Scientist: The target is a RelE/StbE family addiction module toxin from Coriobacteriia.

Target sequence: MSVYELVFTRGAQSEYAALDGSVRNMVDKGLARLRVRPDEIGKQLSGPLASCRELKFRADGLRVIYRIRNGQVCIVDILAIGQRDRGKVFTDAQRRL

Starting nanobody, numbered sequentially along the chain: QVQLQESGGGLVQAGGSLRLSCAASGYPHSNDTIAWYRQAPGKEREFVAAIFFFGDYDYADSVKGRFTISRDNAKNTVYLQMNSLKPEDTAVYYCAASSFFFSQPTEYWGQGTQVTVSS

This is the structural model for those sequences.
């Protein structure tokens, strides 16, 4: 295990850039934790997203959907950032696999 | 140029204590995440503890309650206090520093310090 490189999908980058300051600060803390122990702090998802995990935040319904890749370089793919309501963040993550 | 130097490793009997240091030059610890990893012979490197740029801490389950990470900003040094050591804690311990910038993640590693816990 190593320090993980974060790699954003284009959609996730746009979603991150749209966060307001207080929400963005909270997400930044979560992302820093993902870099050192991504397999411990998130919850594994099921079904079509079984290869993915979610990181939950105190902000109402906010999620980061990510996937861990272990290899020569340890990578966390940030697939989607958004509210969980109506399942949009999960649908977006599945489409970006 | 950034340099990390671990120190404080050695041989200790089970139940004993050691304090590891991770001193940085050319790199301010207070603005970055510092993490300790360890690697036993024939095993994969594993996470031990971290201190984040926002002042919080994290520990592997196997060391919670026994190890404590701390920072001394005046000395630009992060410490790992290891108590109640067990033979399974035997490993080379590495510190790593990482920047929290997504577009150019930067990481630096020390050379490692050996910790050997005899039964």
């Amino acid at each position: 295990m190593s320090v993980y490189e974060l790699v954003f999908t284009r959609g996730a980058q746009s979603e991150y850039a749209a966060l307001d300051g207080s929400v963005r600060n909270m997400v930044d803390k979560g992302l820093a934790r993902l870099r050192v122990r991504p397999d411990e702090i998130g919850k594994q998802l099921s079904g079509p997203l079984a290869s993915c995990r979610e990181l939950k935040f105190r902000a109402d319904g906010l999620r980061v959907i990510y996937r861990i890749r272990n290899g020569q370089v340890c990578i966390v793919d940030i697939l989607a950032i958004g509210q969980r309501d109506r399942g949009k963040v999960f649908t977006d993550a599945q489409r970006r696999l | 140029q950034v340099q990390l130097q671990e120190s404080g490793g050695g041989l200790v009997q089970a139940g004993g204590s050691l304090r590891l240091s991770c001193a940085a030059s050319g790199y301010p610890h207070s603005n970055d995440t510092i993490a300790w990893y360890r690697q036993a012979p024939g095993k994969e490197r594993e996470f031990v503890a971290a201190i984040f740029f926002f002042g919080d801490y994290d520990y592997a389950d196997s060391v919670k309650g026994r190890f404590t990470i701390s920072r001394d900003n005046a000395k630009n040094t992060v410490y790992l206090q290891m108590n109640s050591l067990k033979p399974e804690d035997t490993a080379v311990y590495y510190c790593a520093a990482s920047s929290f910038f997504f577009s150019q993640p930067t990481e630096y590693w020390g050379q490692g310090t050996q910790v050997t816990v005899s039964s």

Colleague: The structures and outcomes here are all computed, with no binding measurements behind them.

Scientist: What happens on changing the binder's phenylalanine 54 to tyrosine, in CDR2?

Colleague: The modelled interface improves, and this becomes the working design. Both rings rest against target Lys29 and Arg33. Nearby, binder Phe53 gains contact with Lys29, while binder Asp58 adds a salt bridge to Arg33 and stops packing against target Arg37. The hydroxyl may suit these polar surroundings.

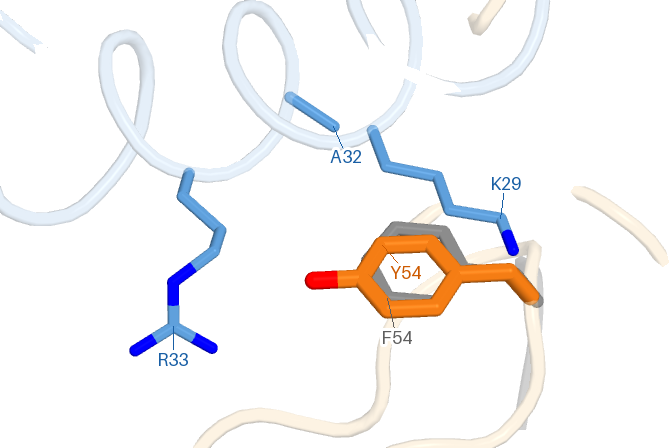
Phenylalanine 54 (gray) to tyrosine (orange), with target Lys29, Ala32 and Arg33 in blue. These views use one predicted model apiece and draw its polar contacts as dashes; the description keeps to bonds found in a majority of the models.

Scientist: And serine 98 to glutamine, in CDR3?

Colleague: The modelled interface deteriorates. Serine grazes target Val3 and Arg35. A longer polar side chain may fit poorly there, but the variant has no reliable pose to confirm that.

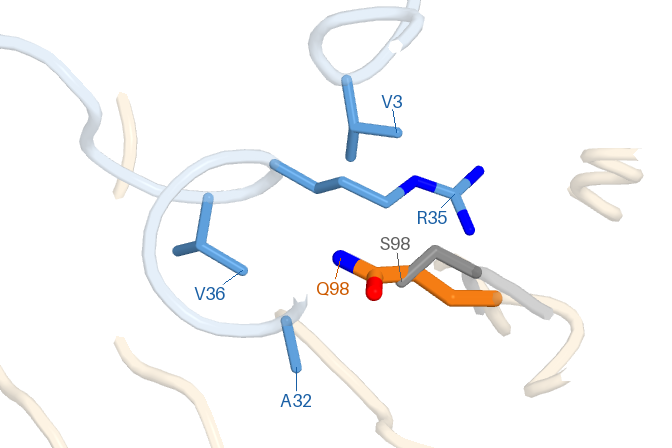
Serine 98 to glutamine, with target Val3, Ala32, Arg35 and Val36.

Scientist: How about phenylalanine 102 to lysine, in the same loop?

Colleague: That also worsens the modelled interface. In the working design, the ring only brushes target Leu6 and Tyr16. Lysine finds no lasting contact, and the binder's framework Arg45 loses its hydrogen bond to the backbone of target Met1.

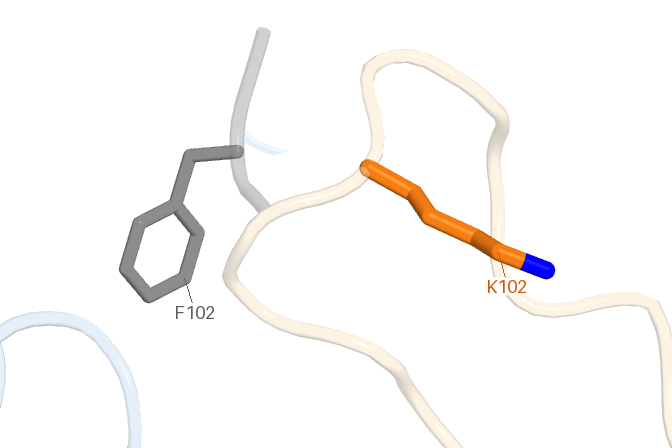
Phenylalanine 102 to lysine, with the earlier binder overlaid on the new pose.

Scientist: What about the opposite charge, phenylalanine 102 to aspartate?

Colleague: The modelled interface holds about level, and phenylalanine stays. The same contacts disappear as with lysine, so they don't explain the difference. Perhaps this arginine-rich target surface tolerates a negative charge here more readily.

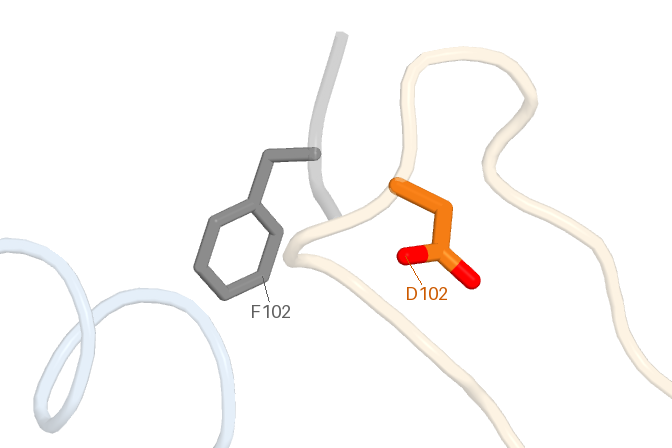
Phenylalanine 102 to aspartate, with the earlier binder overlaid on the new pose.

Scientist: In CDR2, what does aspartate 58 to asparagine do?

Colleague: The modelled interface deteriorates sharply. Aspartate forms salt bridges with target Arg33 and Arg37, whereas the variant cannot be placed with confidence. Asparagine is similar in size but neutral, which suggests the charge matters.

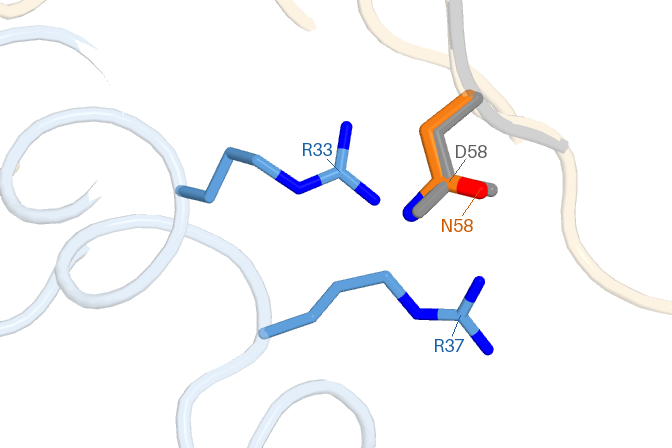
Aspartate 58 to asparagine, overlaid on the earlier pose, with target Arg33 and Arg37.

Scientist: And tyrosine 54 to glutamine?

Colleague: A large deterioration of the modelled interface follows. The ring lying against target Lys29 and Arg33 is gone, and the pose becomes uncertain. Polarity alone apparently cannot replace that flat surface.

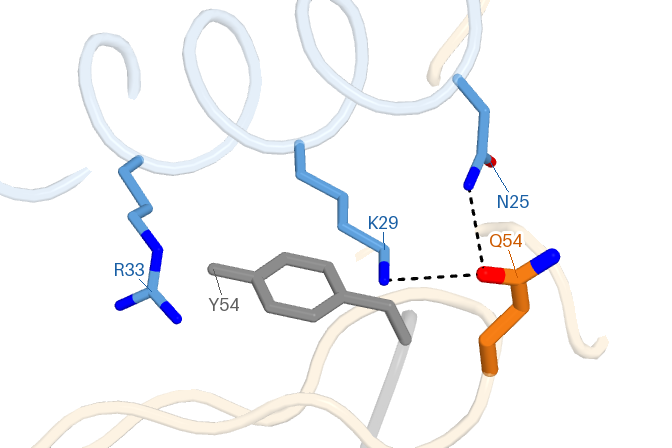
Tyrosine 54 to glutamine, with target Asn25, Lys29 and Arg33.

Scientist: How does aspartate 58 to tyrosine fare?

Colleague: The modelled interface is far worse, with no dependable pose. Like asparagine, tyrosine cannot form salt bridges with target Arg33 and Arg37, again pointing to the negative charge.

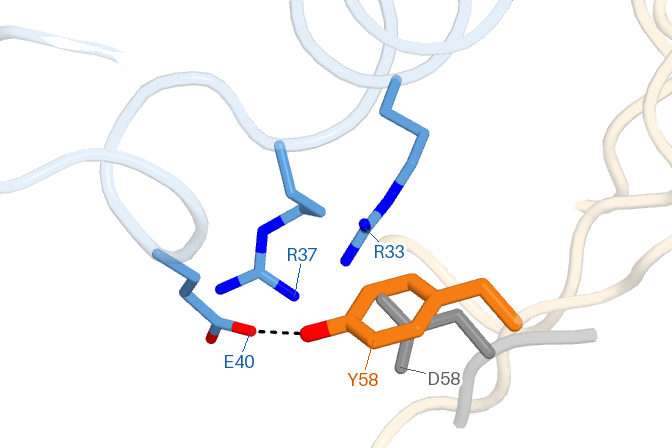
Aspartate 58 to tyrosine, with target Arg33, Arg37 and Glu40.

Scientist: What about threonine 33 to aspartate, in the binder's CDR1?

Colleague: This substitution badly degrades the modelled interface. Threonine lightly contacts target Ala32 and Val36. The variant's placement is unclear, but a charge beside those nonpolar residues would probably shed water without compensation.

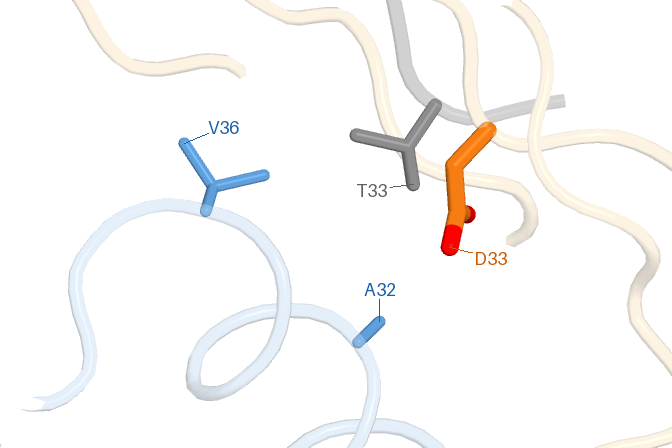
Threonine 33 to aspartate, with target Ala32 and Val36.

Scientist: And phenylalanine 100 to arginine, in CDR3?

Colleague: The modelled interface improves, so arginine joins the working design. Phenylalanine lies against target Asp28, which arginine only skims, and binder Arg45 loses its hydrogen bond to target Met1. These contacts don't explain the gain. Attraction to Asp28 is plausible, though no salt bridge appears.

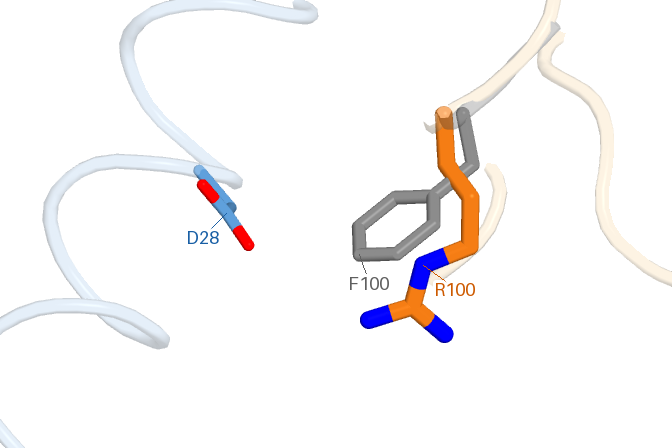
Phenylalanine 100 to arginine, with target Asp28.

Scientist: What comes of aspartate 56 to isoleucine, in CDR2?

Colleague: The modelled interface deteriorates greatly. Aspartate makes only marginal contact with target Arg33, yet isoleucine leaves the pose unresolved. A negative charge near that arginine may help even without close pairing.

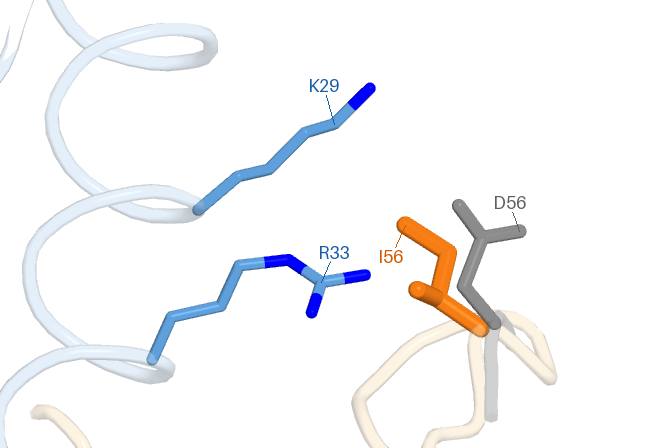
Aspartate 56 to isoleucine, overlaid on the earlier pose, with target Lys29 and Arg33.

Scientist: How about phenylalanine 102 to glycine?

Colleague: Here the modelled interface worsens. In the current working design, the ring nestles among target Leu6, Asp28, Leu31, Ala32 and Arg35. Glycine just grazes target Tyr16, and binder Tyr37 loses contact with target Met1. Lost packing or a floppier loop could be responsible, although aspartate is tolerated in the earlier design, where the ring is less engaged.

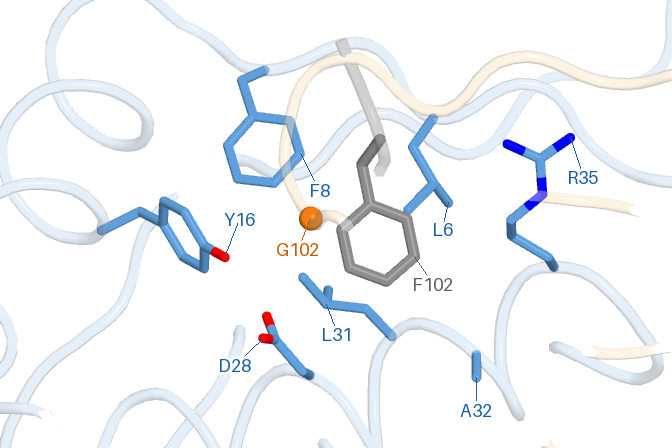
Phenylalanine 102 to glycine, with target Leu6, Phe8, Tyr16, Asp28, Leu31, Ala32 and Arg35.

Scientist: And tyrosine 54 to leucine?

Colleague: The modelled interface suffers heavily. Tyrosine now rests on target Lys29 and hydrogen-bonds to target Arg33, while leucine yields no trustworthy pose. Hydrophobic bulk alone seems insufficient.

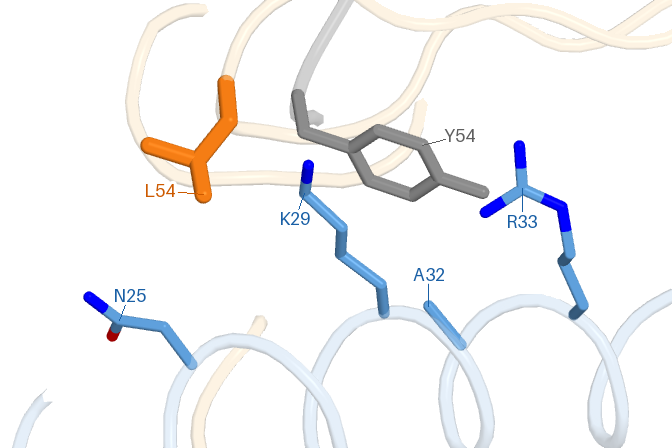
Tyrosine 54 to leucine, with target Asn25, Lys29, Ala32 and Arg33.

Scientist: What does phenylalanine 52 to glutamine do, also in CDR2?

Colleague: It makes the modelled interface much worse. The ring covers Ala32, Arg33 and Val36 on a target helix. The variant has no settled pose, and a polar amide is probably a poor cover for this largely nonpolar patch.

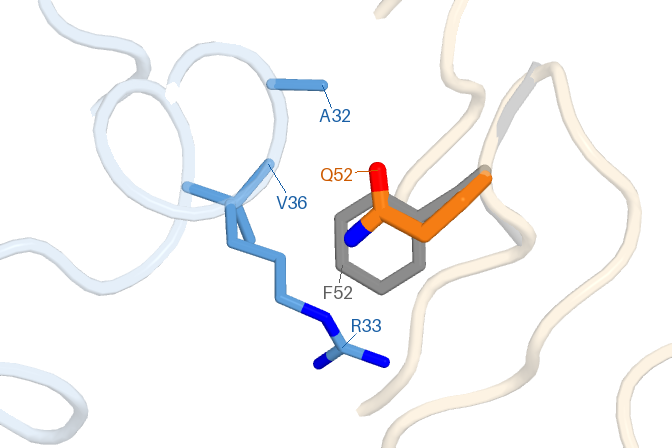
Phenylalanine 52 to glutamine, overlaid on the earlier pose, with target Ala32, Arg33 and Val36.

Scientist: And alanine 35 to methionine, in CDR1?

Colleague: The modelled interface is essentially unchanged, so alanine stays. Alanine scarcely reaches target Val36, while methionine packs against both it and target Val3. Binder Asp56 replaces Asp58 in bridging to target Arg33, and binder Tyr37 loses target Met1. The gains and losses may cancel.

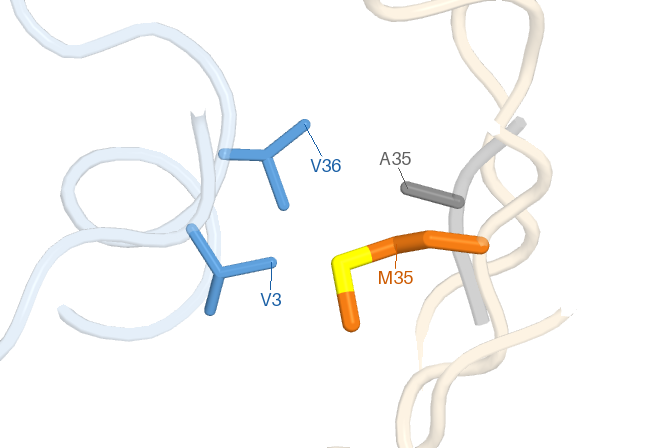
Alanine 35 to methionine, with target Val3 and Val36.

Scientist: How does phenylalanine 53 to asparagine fare, in CDR2?

Colleague: The modelled interface deteriorates steeply. Phenylalanine spans target Asp28, Lys29 and Ala32. Small, polar asparagine presumably cannot cover that stretch of helix, though its placement is uncertain.

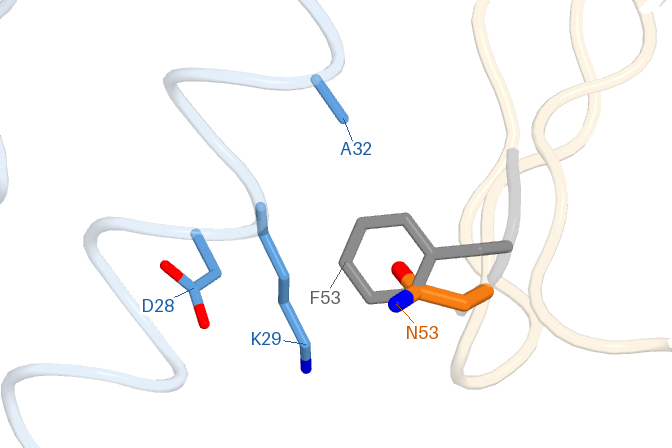
Phenylalanine 53 to asparagine, with target Asp28, Lys29 and Ala32.

Scientist: What about serine 98 to leucine?

Colleague: It improves the modelled interface and enters the working design. Serine's faint contacts with target Val3 and Arg35 give way to packing against Val3. Elsewhere, binder Tyr37 loses target Met1, binder Phe52 loses target Val36, and binder Asp58 loses its bridge to target Arg33. Given the glutamine result, the benefit likely comes from nonpolar surface rather than size alone.

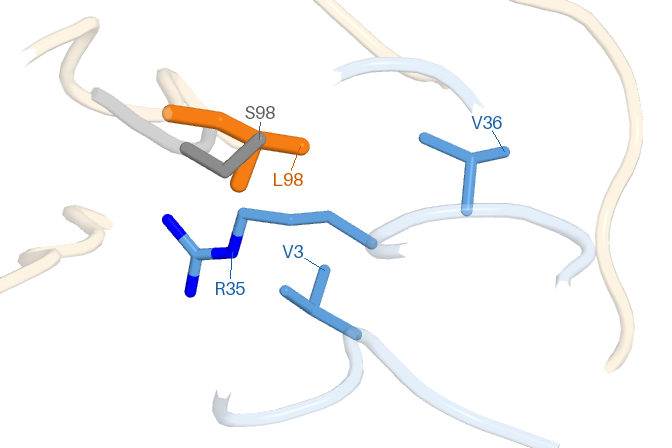
Serine 98 to leucine, with target Val3, Arg35 and Val36.

Scientist: And glutamate 107 to tyrosine, in CDR3?

Colleague: The modelled interface comes out about the same, and glutamate is kept. Both contact target Val3, but tyrosine gives up the salt bridge to target Arg35, and binder Phe102 loses target Ala32 and Arg35. In possible compensation, binder Ser99 gains a backbone hydrogen bond to Arg35, while binder Phe52 and Asp58 regain target Val36 and Arg33, respectively.

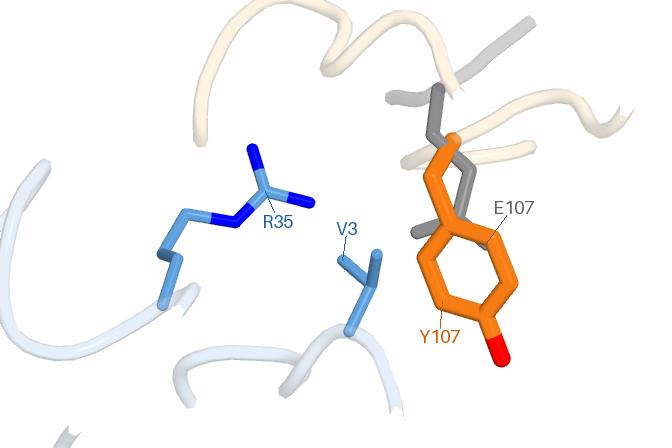
Glutamate 107 to tyrosine, with target Val3 and Arg35.

Scientist: What happens with tyrosine 54 to lysine?

Colleague: The modelled interface deteriorates severely. Both side chains lie against target Lys29, so that contact doesn't explain it. Losing the ring and adding positive charge near target Lys29 and Arg33 may both contribute.

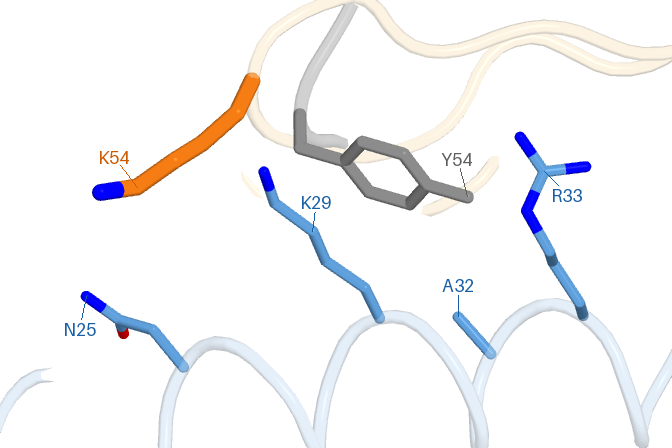
Tyrosine 54 to lysine, with target Asn25, Lys29, Ala32 and Arg33.

Scientist: Which design is best overall?

Colleague: The one combining phenylalanine 54 to tyrosine, serine 98 to leucine and phenylalanine 100 to arginine. Its modelled interface is far better than the starting design's and is predicted with moderate confidence.

Its sequence: QVQLQESGGGLVQAGGSLRLSCAASGYPHSNDTIAWYRQAPGKEREFVAAIFFYGDYDYADSVKGRFTISRDNAKNTVYLQMNSLKPEDTAVYYCAALSRFFSQPTEYWGQGTQVTVSS

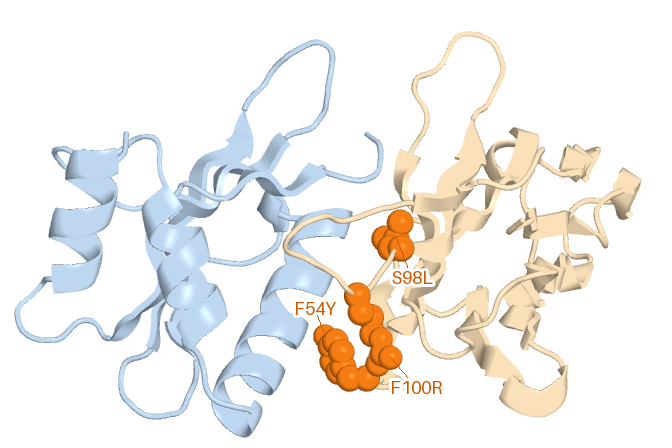
The final complex, with the target pale blue, the binder pale orange and the substituted side chains as orange spheres.

Scientist: So what does this target want from a binder?

Colleague: The predictions favor aromatic rings at binder positions 52, 53 and 54, covering the target helix from Asp28 to Arg33, with tyrosine preferred at 54. They also favor aspartate at 58, paired with target Arg37, and at 56, near target Arg33.

In CDR3, they favor Leu98 against target Val3, Phe102 against the patch around target Leu6 and Leu31, and, for less clear reasons, Arg100. Binder Glu107 pairs with target Arg35, though tyrosine does about as well. Framework Tyr37, Arg45 and Trp109 meet the target's N-terminus, and framework Phe47 covers target Val36 and Arg37, but no variant tests them.

The predictions argue against removing the rings at binder positions 52 to 54, neutralizing either aspartate, or placing aspartate at 33, glutamine at 98, or lysine or glycine at 102.